Interviewer: Let's begin with a lysine. It sits on a helix of the target, a helix-turn-helix domain-containing protein from Actinomycetota, with oily residues beside it and a glutamate one turn away on either side. The binder is a nanobody, and residue numbers simply count along each chain. Here are the two starting sequences.

Target: MDEKVAKTPRPHMLDVDEVAELLRIKKGSAYEVIRKINAEQEARGRVVIRGRVRSDVFDALYFPEVD

Starting binder: QVQLVESGGGSVQAGGSLRLSCAASGYTLEIYTVGWFRQAPGKEREGVAALMPIRGKTYYADSVKGRFTVSLDNAKNTVYLQMNSLKPEDTALYYCAARFFGTLSPLDPESYEYWGQGTQVTVSA

Here is the predicted structure of the unmutated complex.
Amino acid sequence: MDEKVAKTPRPHMLDVDEVAELLRIKKGSAYEVIRKINAEQEARGRVVIRGRVRSDVFDALYFPEVD
Amino acid sequence: QVQLVESGGGSVQAGGSLRLSCAASGYTLEIYTVGWFRQAPGKEREGVAALMPIRGKTYYADSVKGRFTVSLDNAKNTVYLQMNSLKPEDTALYYCAARFFGTLSPLDPESYEYWGQGTQVTVSA
């Protein structure tokens, strides 16, 4: 990955601070978001990392195009 | 567990107004889709209004557009349904519901996870 200062790709996994910033919500609410997403992913048989969420799953939920 | 409690129902003459409240405990409504639904005797439950606070989106059934307004007070963790210009056909048991996930219309009750007990609205001619 080329680490240019002006354009760094968004991380594959988002942490609570990143979620809170992206949604403009408090950390407590961001933890709740991560918990809800990860519980659903785990119920579908996918591996989750506590306190983190895949950015593609997060974006599909909150920033869908044309829906 | 999420609990939703509706209040504000009652009887009113046609043309009047009522404001329904849906207070939540256990979870923050801001991160959910919140919908108002109603069911009259002998009829199926139907979507009335919905709010997706994070996306800033609201949805209304055609029958209530321009008369009903849904809103959220984050500080009170409460969603409101302001009902103006009420008609006898608005008479029903009104429910608040919430979902976190879902691809169906926000006015489709089938996708909703959590439901309140309902509050009765009666509009007399």
């Amino acid at each position: 990955m080329d680490e240019k200062v002006a354009k760094t790709p968004r991380p594959h996994m988002l942490d609570v601070d990143e979620v809170a910033e992206l949604l403009r919500i408090k950390k407590g609410s961001a933890y709740e978001v991560i918990r809800k997403i990860n519980a659903e992913q785990e119920a579908r048989g996918r591996v989750v990392i506590r306190g983190r969420v895949r950015s593609d799953v997060f974006d599909a939920l909150y920033f869908p195009e044309v829906d | 567990q999420v609990q939703l409690v509706e209040s504000g129902g009652g009887s009113v003459q046609a043309g009047g107004s009522l404001r329904l409240s849906c207070a939540a405990s256990g979870y923050t409504l801001e991160i959910y889709t919140v919908g108002w639904f109603r069911q009259a005797p002998g009829k199926e439950r139907e979507g009335v209004a919905a709010l997706m606070p994070i996306r800033g989106k609201t949805y209304y059934a055609d029958s209530v557009k321009g008369r009903f307004t849904v809103s959220l007070d984050n500080a009170k963790n409460t969603v409101y349904l302001q009902m103006n210009s009420l008609k006898p056909e608005d008479t029903a048991l009104y429910y608040c519901a919430a979902r976190f996930f879902g691809t169906l219309s926000p006015l489709d009750p089938e996708s909703y996870e959590y439901w309140g007990q309902g509050t009765q609205v009666t509009v007399s001619a």

Designer: That lysine is the target's Lys36. In the starting model, the binder's Tyr32, in CDR1, and Phe100, in CDR3, both pack against it. Phe100 and Phe101 also cover the target's Ile37 and Leu61, while Ile54, in CDR2, lies on Leu23 and Tyr62. Every pose and every outcome we discuss is computed by a structure prediction model; no assay has measured any of it.

Interviewer: The first round is Y27F/Y32F/I54R. Tyr27 only grazes the target's Glu32, Tyr32 packs on Lys36, and Ile54 packs on Leu23 and Tyr62. What do these substitutions do to the predicted strength of the complex?

Designer: They weaken it by a large margin in the prediction, so the starting design remains the running best. The model no longer places the three new side chains with any confidence. One likely problem is Arg54, which brings a charge to a spot where an oily side chain sat, but the three changes can't be separated here.

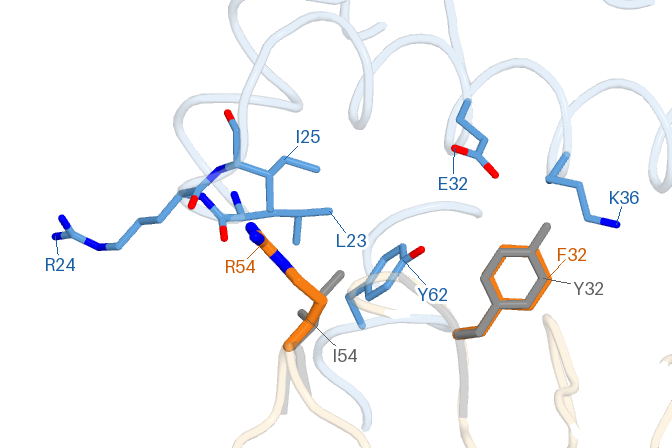
I54R/Y32F laid onto the earlier pose, near the target's Leu23, Lys36 and Tyr62, with old side chains gray, new ones orange and target residues blue. Dashes in these pictures mark polar contacts in a single prediction; the text goes by what most predictions agree on, which may be fewer bonds.

Interviewer: Next is E30D/M52R. Glu30, in CDR1, packs on the target's Ile25, and Met52, in CDR2, has no lasting contact. What does the pair do to the predicted interaction with the target?

Designer: Very little; the interaction is predicted to hold about as well as before, and the running best stays unchanged. Asp30 hydrogen-bonds to the target's Ser29, and the Arg52 side chain reaches the backbone of Leu61. Perhaps these polar contacts only offset the packing on Ile25 that the shorter acid gives up.

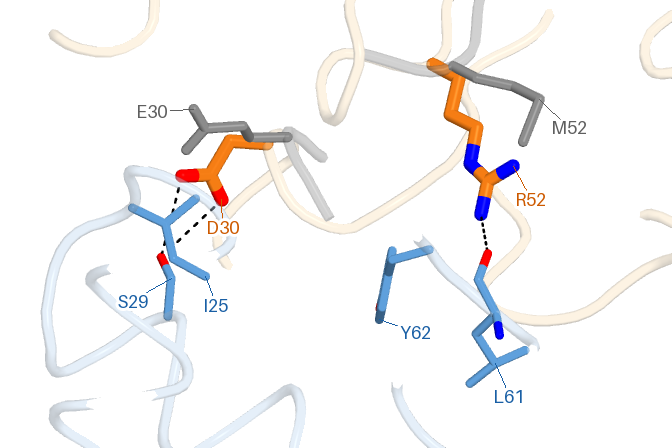
E30D/M52R beside the target's Ile25, Ser29, Leu61 and Tyr62.

Interviewer: Now T28E/R55K. Thr28, in CDR1, just brushes the target's Ser29 and Glu32, and Arg55, in CDR2, packs on Pro64. What is the net effect on predicted binding when the running best takes on both?

Designer: A net gain, by prediction, and both substitutions are carried forward. Glu28 forms a salt bridge with the target's Lys26, a natural match of opposite charges. Nearby, the Glu30 side chain now hydrogen-bonds to the backbone of Lys26, and both Glu30 and Ile31 pack on Ser29. Lys55 has only a faint contact with Leu61, so the new contacts gather around position 28, though the round doesn't test the two changes apart.

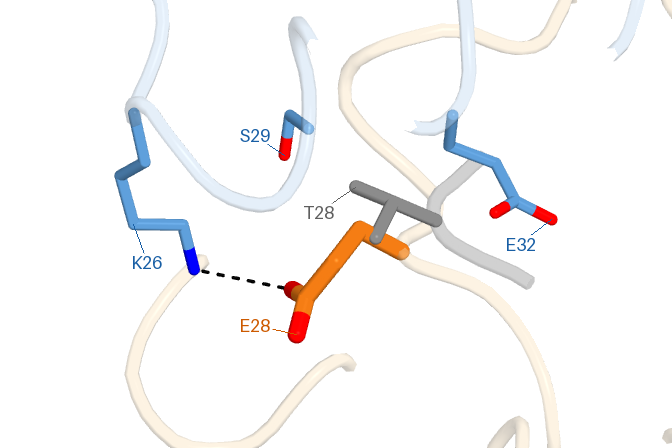
T28E beside the target's Lys26, Ser29 and Glu32.

Interviewer: Y27L comes alone. Tyr27 now packs on the target's Glu32. True or false: the substitution is predicted to cost the binder some of its binding?

Designer: False; it is predicted to gain binding, and Leu27 joins the running best. Leu27 itself has only a slight contact with Glu32. Its neighbours do more: Glu28 packs on Ser29 and its backbone hydrogen-bonds to Glu32, while Tyr32 gains a hydrogen bond to Glu32. A plausible reading is that the smaller side chain leaves them room.

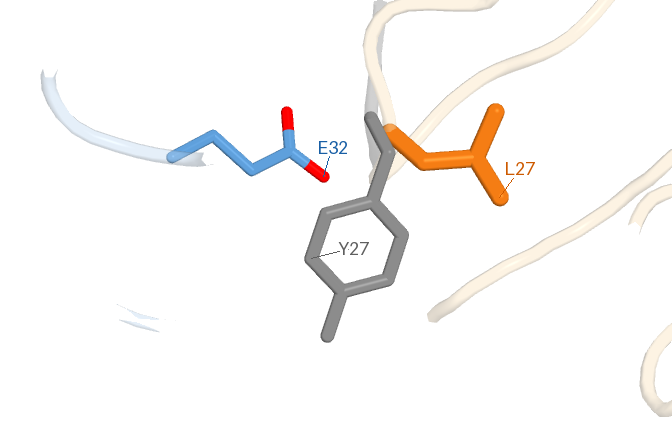
Y27L beside the target's Glu32.

Interviewer: On to CDR3 and G102T. Gly102 has no steady contact with the target. Does the variant still hold on as well as before, in the prediction?

Designer: No, it is predicted to hold on far less well, and glycine stays. Thr102 touches nothing on the target either. The visible change is next door, where Phe101 stops packing on the target's Lys36 and Glu40. Adding a side chain may disturb the loop, but the contacts alone don't account for so large a drop.

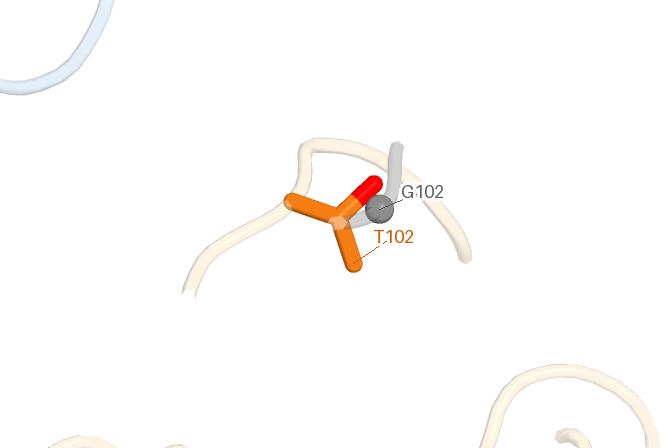
G102T in CDR3, with no target residue close enough to be drawn.

Interviewer: The next round is M52R/G102T. Neither Met52 nor Gly102 has a steady contact with the target. What does this pair do to the modelled strength of the complex?

Designer: It weakens it, according to the model, so neither change is kept. Both new side chains remain without steady contacts. Lys55 gains a side-chain hydrogen bond to the backbone of the target's Tyr62, but Glu28 loses its packing on Ser29 and its backbone bond to Glu32, and Phe101 leaves Lys36. The losses probably outweigh the single gain.

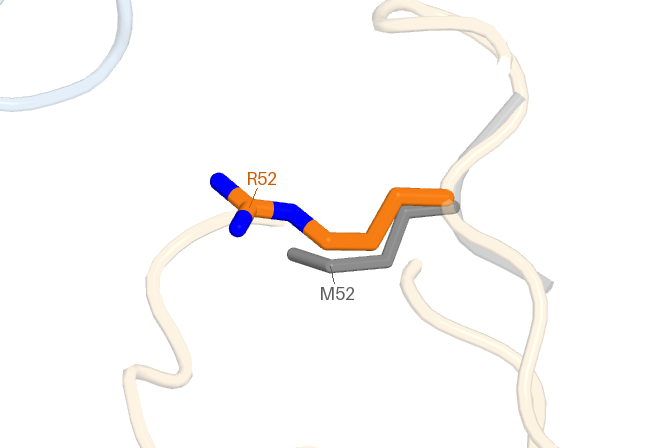
M52R in CDR2, with no target residue close enough to be drawn.

Interviewer: Then G26P/I54M/K55Q. Gly26 lightly touches the target's Glu32, Ile54 packs on Leu23 and Tyr62, and Lys55 lightly touches Leu61. What do the three do to the predicted interaction?

Designer: They loosen it greatly, by prediction, and the running best is unchanged. None of the three new residues is placed reliably. With no trustworthy pose there are no contacts to explain the result, and no way to say which substitution matters most.

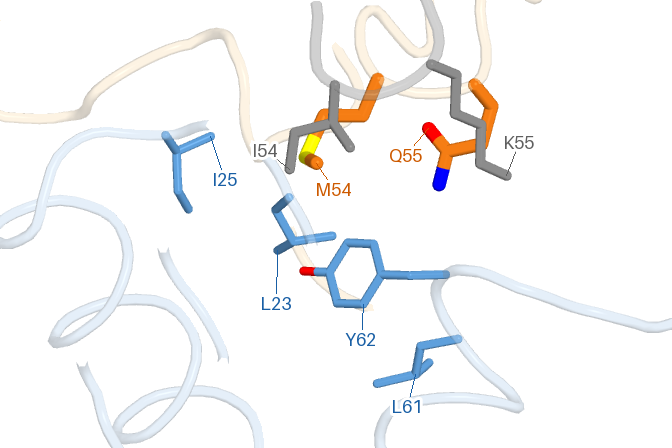
I54M/K55Q near the target's Leu23, Ile25, Leu61 and Tyr62.

Interviewer: Y32D is a single change. Tyr32 hydrogen-bonds to the target's Glu32 and packs on both Glu32 and Lys36. What is the net effect on predicted binding?

Designer: A large net loss in the prediction, so Tyr32 stays. The model finds no dependable position for Asp32. The likely reason is charge: a negative aspartate would face the target's negative Glu32, where an uncharged aromatic ring sat before.

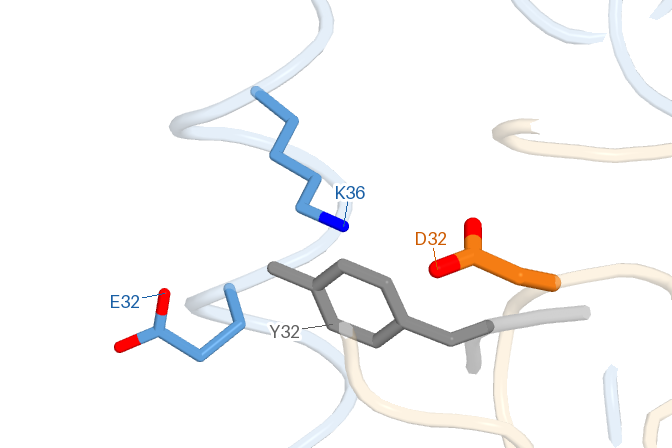
Y32D beside the target's Glu32 and Lys36.

Interviewer: Back in CDR3, the round is F101W/G102T. Phe101 packs on the target's Lys36, Glu40 and Leu61, and Gly102 has no steady contact. True or false: this is predicted to cost some binding?

Designer: True, and the predicted loss is large; neither change is carried forward. Trp101 packs only on Leu61, and Thr102 still finds no partner. The bulkier ring seems not to settle here, which fits the lost contacts, though the round doesn't divide the blame between the two.

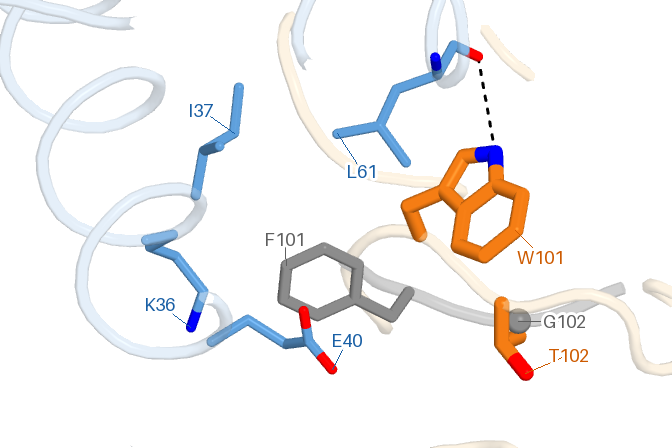
F101W/G102T near the target's Lys36, Ile37, Glu40 and Leu61.

Interviewer: E28Y returns to CDR1. Glu28 has its salt bridge with the target's Lys26, packs on Ser29, and makes a backbone hydrogen bond to Glu32. Does the variant hold onto the target as well as before, in the model?

Designer: Yes, about equally well by prediction, so the running best keeps Glu28. Tyr28 packs on the target's Lys26, Gly28, Ser29 and Glu32 and retains the backbone bond. Tyr114, in CDR3, also gains a hydrogen bond to Lys36. The broad packing of an aromatic ring may make up for the lost charge pairing.

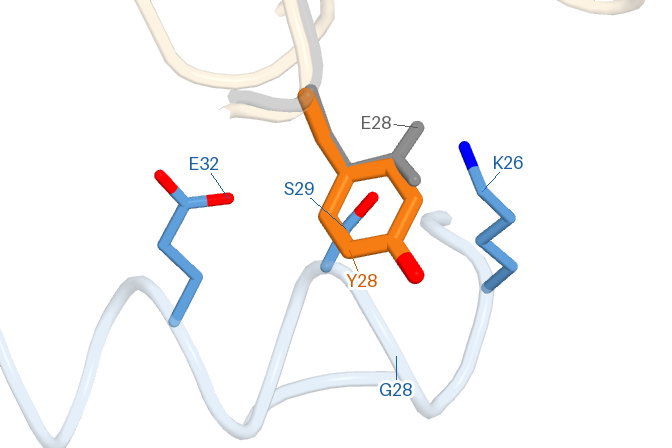
E28Y beside the target's Lys26, Gly28, Ser29 and Glu32.

Interviewer: Now E28L/E30K. Glu28 has the contacts just described. Glu30 packs on the target's Ile25 and Ser29, and its side chain hydrogen-bonds to Ser29 and to the backbone of Lys26. What happens to the predicted strength of the complex?

Designer: It falls sharply in the prediction, and both glutamates stay. Leu28 packs on Ile25. Lys30 also packs there and bonds to the backbone of Leu23 and Arg24. Ile31, Ile54 and Lys55 pick up contacts with the target's Tyr62, Phe63 and Pro64, respectively. Those gains evidently don't compensate, perhaps because two negative charges near Lys26 are gone and a positive one has arrived.

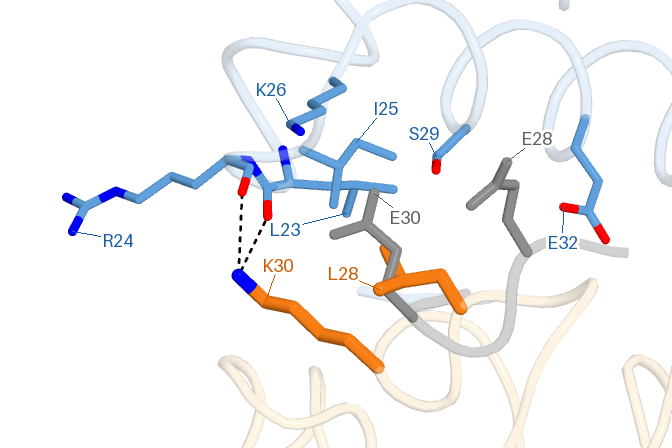
E28L/E30K near the target's Leu23, Arg24, Ile25, Lys26, Ser29 and Glu32.

Interviewer: The next round is M52R/F101W/G102T. Phe101 packs on the target's Lys36, Glu40 and Leu61; Met52 and Gly102 have no steady contacts. What does the set do to the predicted interaction?

Designer: It loosens it badly, by prediction, so all three are dropped. Trp101 packs on Leu61 and Tyr62 and its side chain bonds to the backbone of Leu61, while Lys55 gains contacts with Tyr62. Against that, position 101 loses Lys36 and Glu40, and Glu28 loses Ser29 and Glu32. The trade looks unfavorable, but no single change can be blamed.

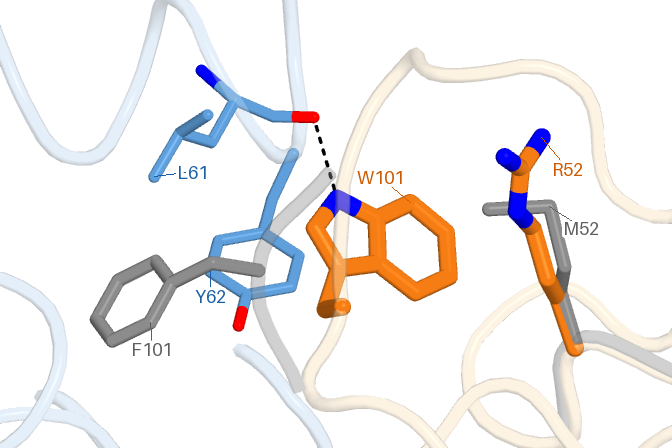
F101W/M52R near the target's Leu61 and Tyr62, with the old binder laid onto the new pose.

Interviewer: I54L is a small change. Ile54 packs on the target's Leu23 and Tyr62. What is its net effect on predicted binding?

Designer: A net loss, in the prediction, and isoleucine stays. Leu54 keeps Tyr62 but loses Leu23, and Glu30 loses its bond to the backbone of Lys26. The two side chains are equally oily, so the difference is probably one of shape.

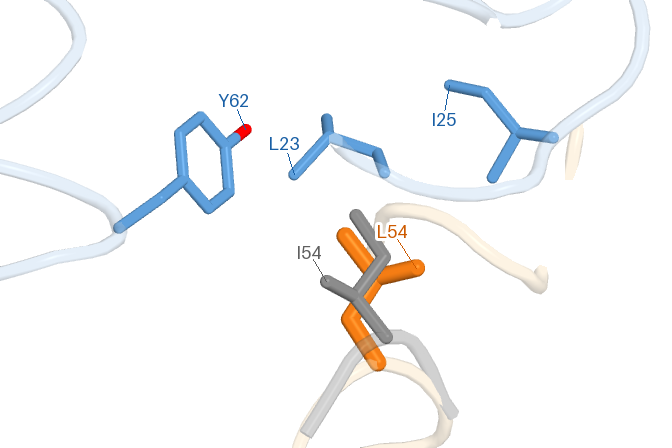
I54L near the target's Leu23, Ile25 and Tyr62.

Interviewer: Then R99L/F101W/G102T, all in CDR3. Arg99 and Gly102 lack steady contacts, and Phe101 packs on the target's Lys36, Glu40 and Leu61. True or false: the set is predicted to cost the binder some of its binding?

Designer: False; a gain is predicted, and all three are carried forward. Trp101 packs on Glu40 and Leu61, Thr102 packs on Tyr62 and its side chain bonds to the backbone of Leu61, and Tyr114 bonds to Lys36. F101W/G102T failed in the prediction on this same background, so R99L makes the difference here. Leu99 doesn't touch the target; removing the bulky charge may let the loop settle.

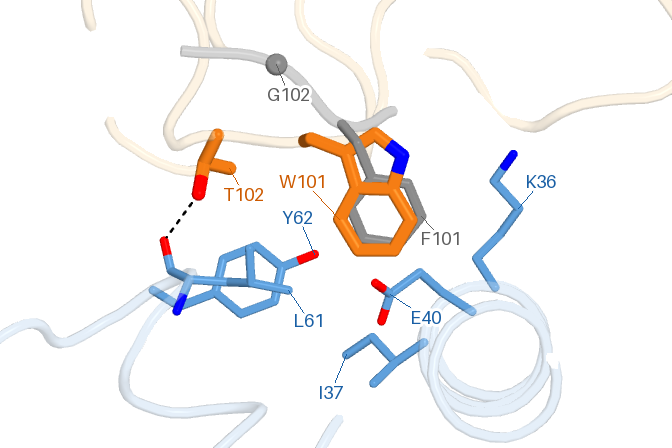
F101W/G102T near the target's Lys36, Ile37, Glu40, Leu61 and Tyr62.

Interviewer: Next, I54W/F100M. Ile54 packs on the target's Leu23 and Tyr62, and Phe100 on Val33, Lys36 and Ile37. Is the variant predicted to hold on as well as the new running best?

Designer: No, far less well by prediction, and neither change is kept. Trp54 keeps its old partners and adds Phe63, along with a bond to the backbone of Tyr62. Met100, though, loses Ile37, and the CDR1 contacts of Glu28 with Ser29 and Glu32, and of Tyr32 with Glu32, weaken or vanish. The larger Trp54 may pull the binder out of register, but the two changes come together.

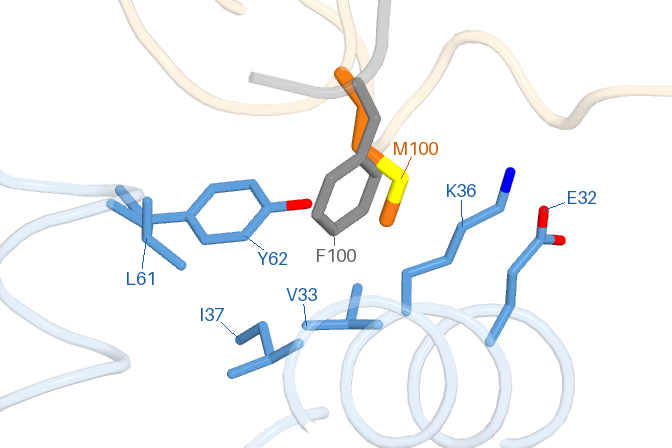
F100M near the target's Val33, Lys36, Ile37 and Leu61.

Interviewer: E30S/Y32F/W101F is next. Glu30 packs on the target's Ile25 and Ser29, bonds to Ser29 and the backbone of Lys26, and now has a salt bridge with Lys26. Tyr32 bonds to Glu32 and packs on Lys36; Trp101 packs on Glu40 and Leu61. What happens to the predicted strength?

Designer: It drops steeply in the model, and the running best stands. None of the new side chains has a reliable position. Ser30 can't supply the charge that paired with Lys26, which may contribute, but the round doesn't isolate it.

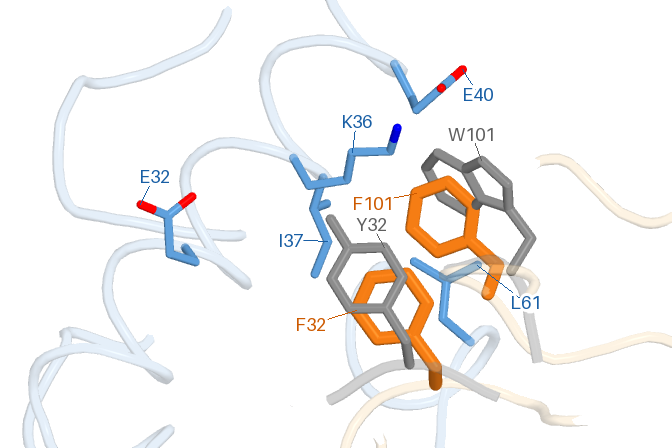
W101F/Y32F near the target's Glu32, Lys36, Ile37, Glu40 and Leu61.

Interviewer: And Y32F/E113D? Tyr32 bonds to the target's Glu32 and packs on Lys36, while Glu113, in CDR3, has a salt bridge with Lys36. What does the pair do to the predicted interaction?

Designer: It loosens it severely, by prediction, and both original residues stay. Again the model gives no dependable pose. Phe32 keeps the ring but lacks the hydroxyl that can bond to Glu32, and Asp113 keeps the charge on a shorter arm. Either could matter.

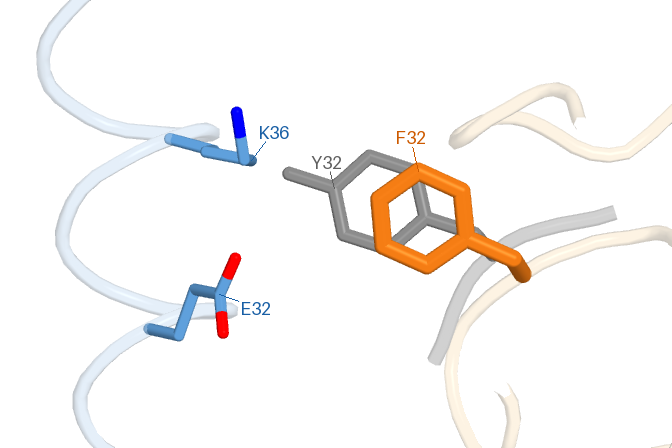
Y32F beside the target's Glu32 and Lys36.

Interviewer: So which design finishes as the overall best?

Designer: The one from the R99L/F101W/G102T round, which also carries T28E, R55K and Y27L. It is predicted to bind far better than the start, with a confidently modelled interface.

Final binder: QVQLVESGGGSVQAGGSLRLSCAASGLELEIYTVGWFRQAPGKEREGVAALMPIKGKTYYADSVKGRFTVSLDNAKNTVYLQMNSLKPEDTALYYCAALFWTTLSPLDPESYEYWGQGTQVTVSA

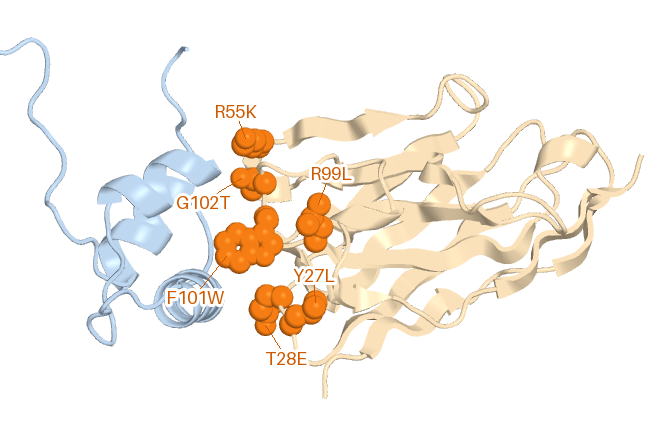
The whole final complex, target pale blue and binder pale orange, with the side chains that differ from the start as orange spheres.

Interviewer: What does this target want from a binder?

Designer: The predictions favor acids facing the target's Lys26. Glu28 does that job, and tyrosine there does about as well; Glu30 is best left acidic, since lysine and serine appear only in failing combinations. Position 32 favors tyrosine, ring and hydroxyl together: aspartate fails alone, and phenylalanine fails in every combination tried. Leucine at 27 helps by itself.

Over the target's Leu23 and Tyr62, the predictions favor isoleucine at 54. Leucine is worse alone, and arginine, methionine and tryptophan all sit in combinations that fail. Phe100 covers Val33, Lys36 and Ile37, and its one replacement, methionine, fails alongside I54W.

Lys36 also favors Glu113 and Tyr114, though Glu113 is tested only in a pair and Tyr114 not at all. In CDR3, Trp101 and Thr102 pay off only with Leu99, so those three are best moved as a set. What to avoid, by these predictions, is a positive charge near Lys26, a negative one facing Glu32, and judging a loop residue by its own contacts alone: Gly102 and Arg99 touch nothing, yet changing them matters.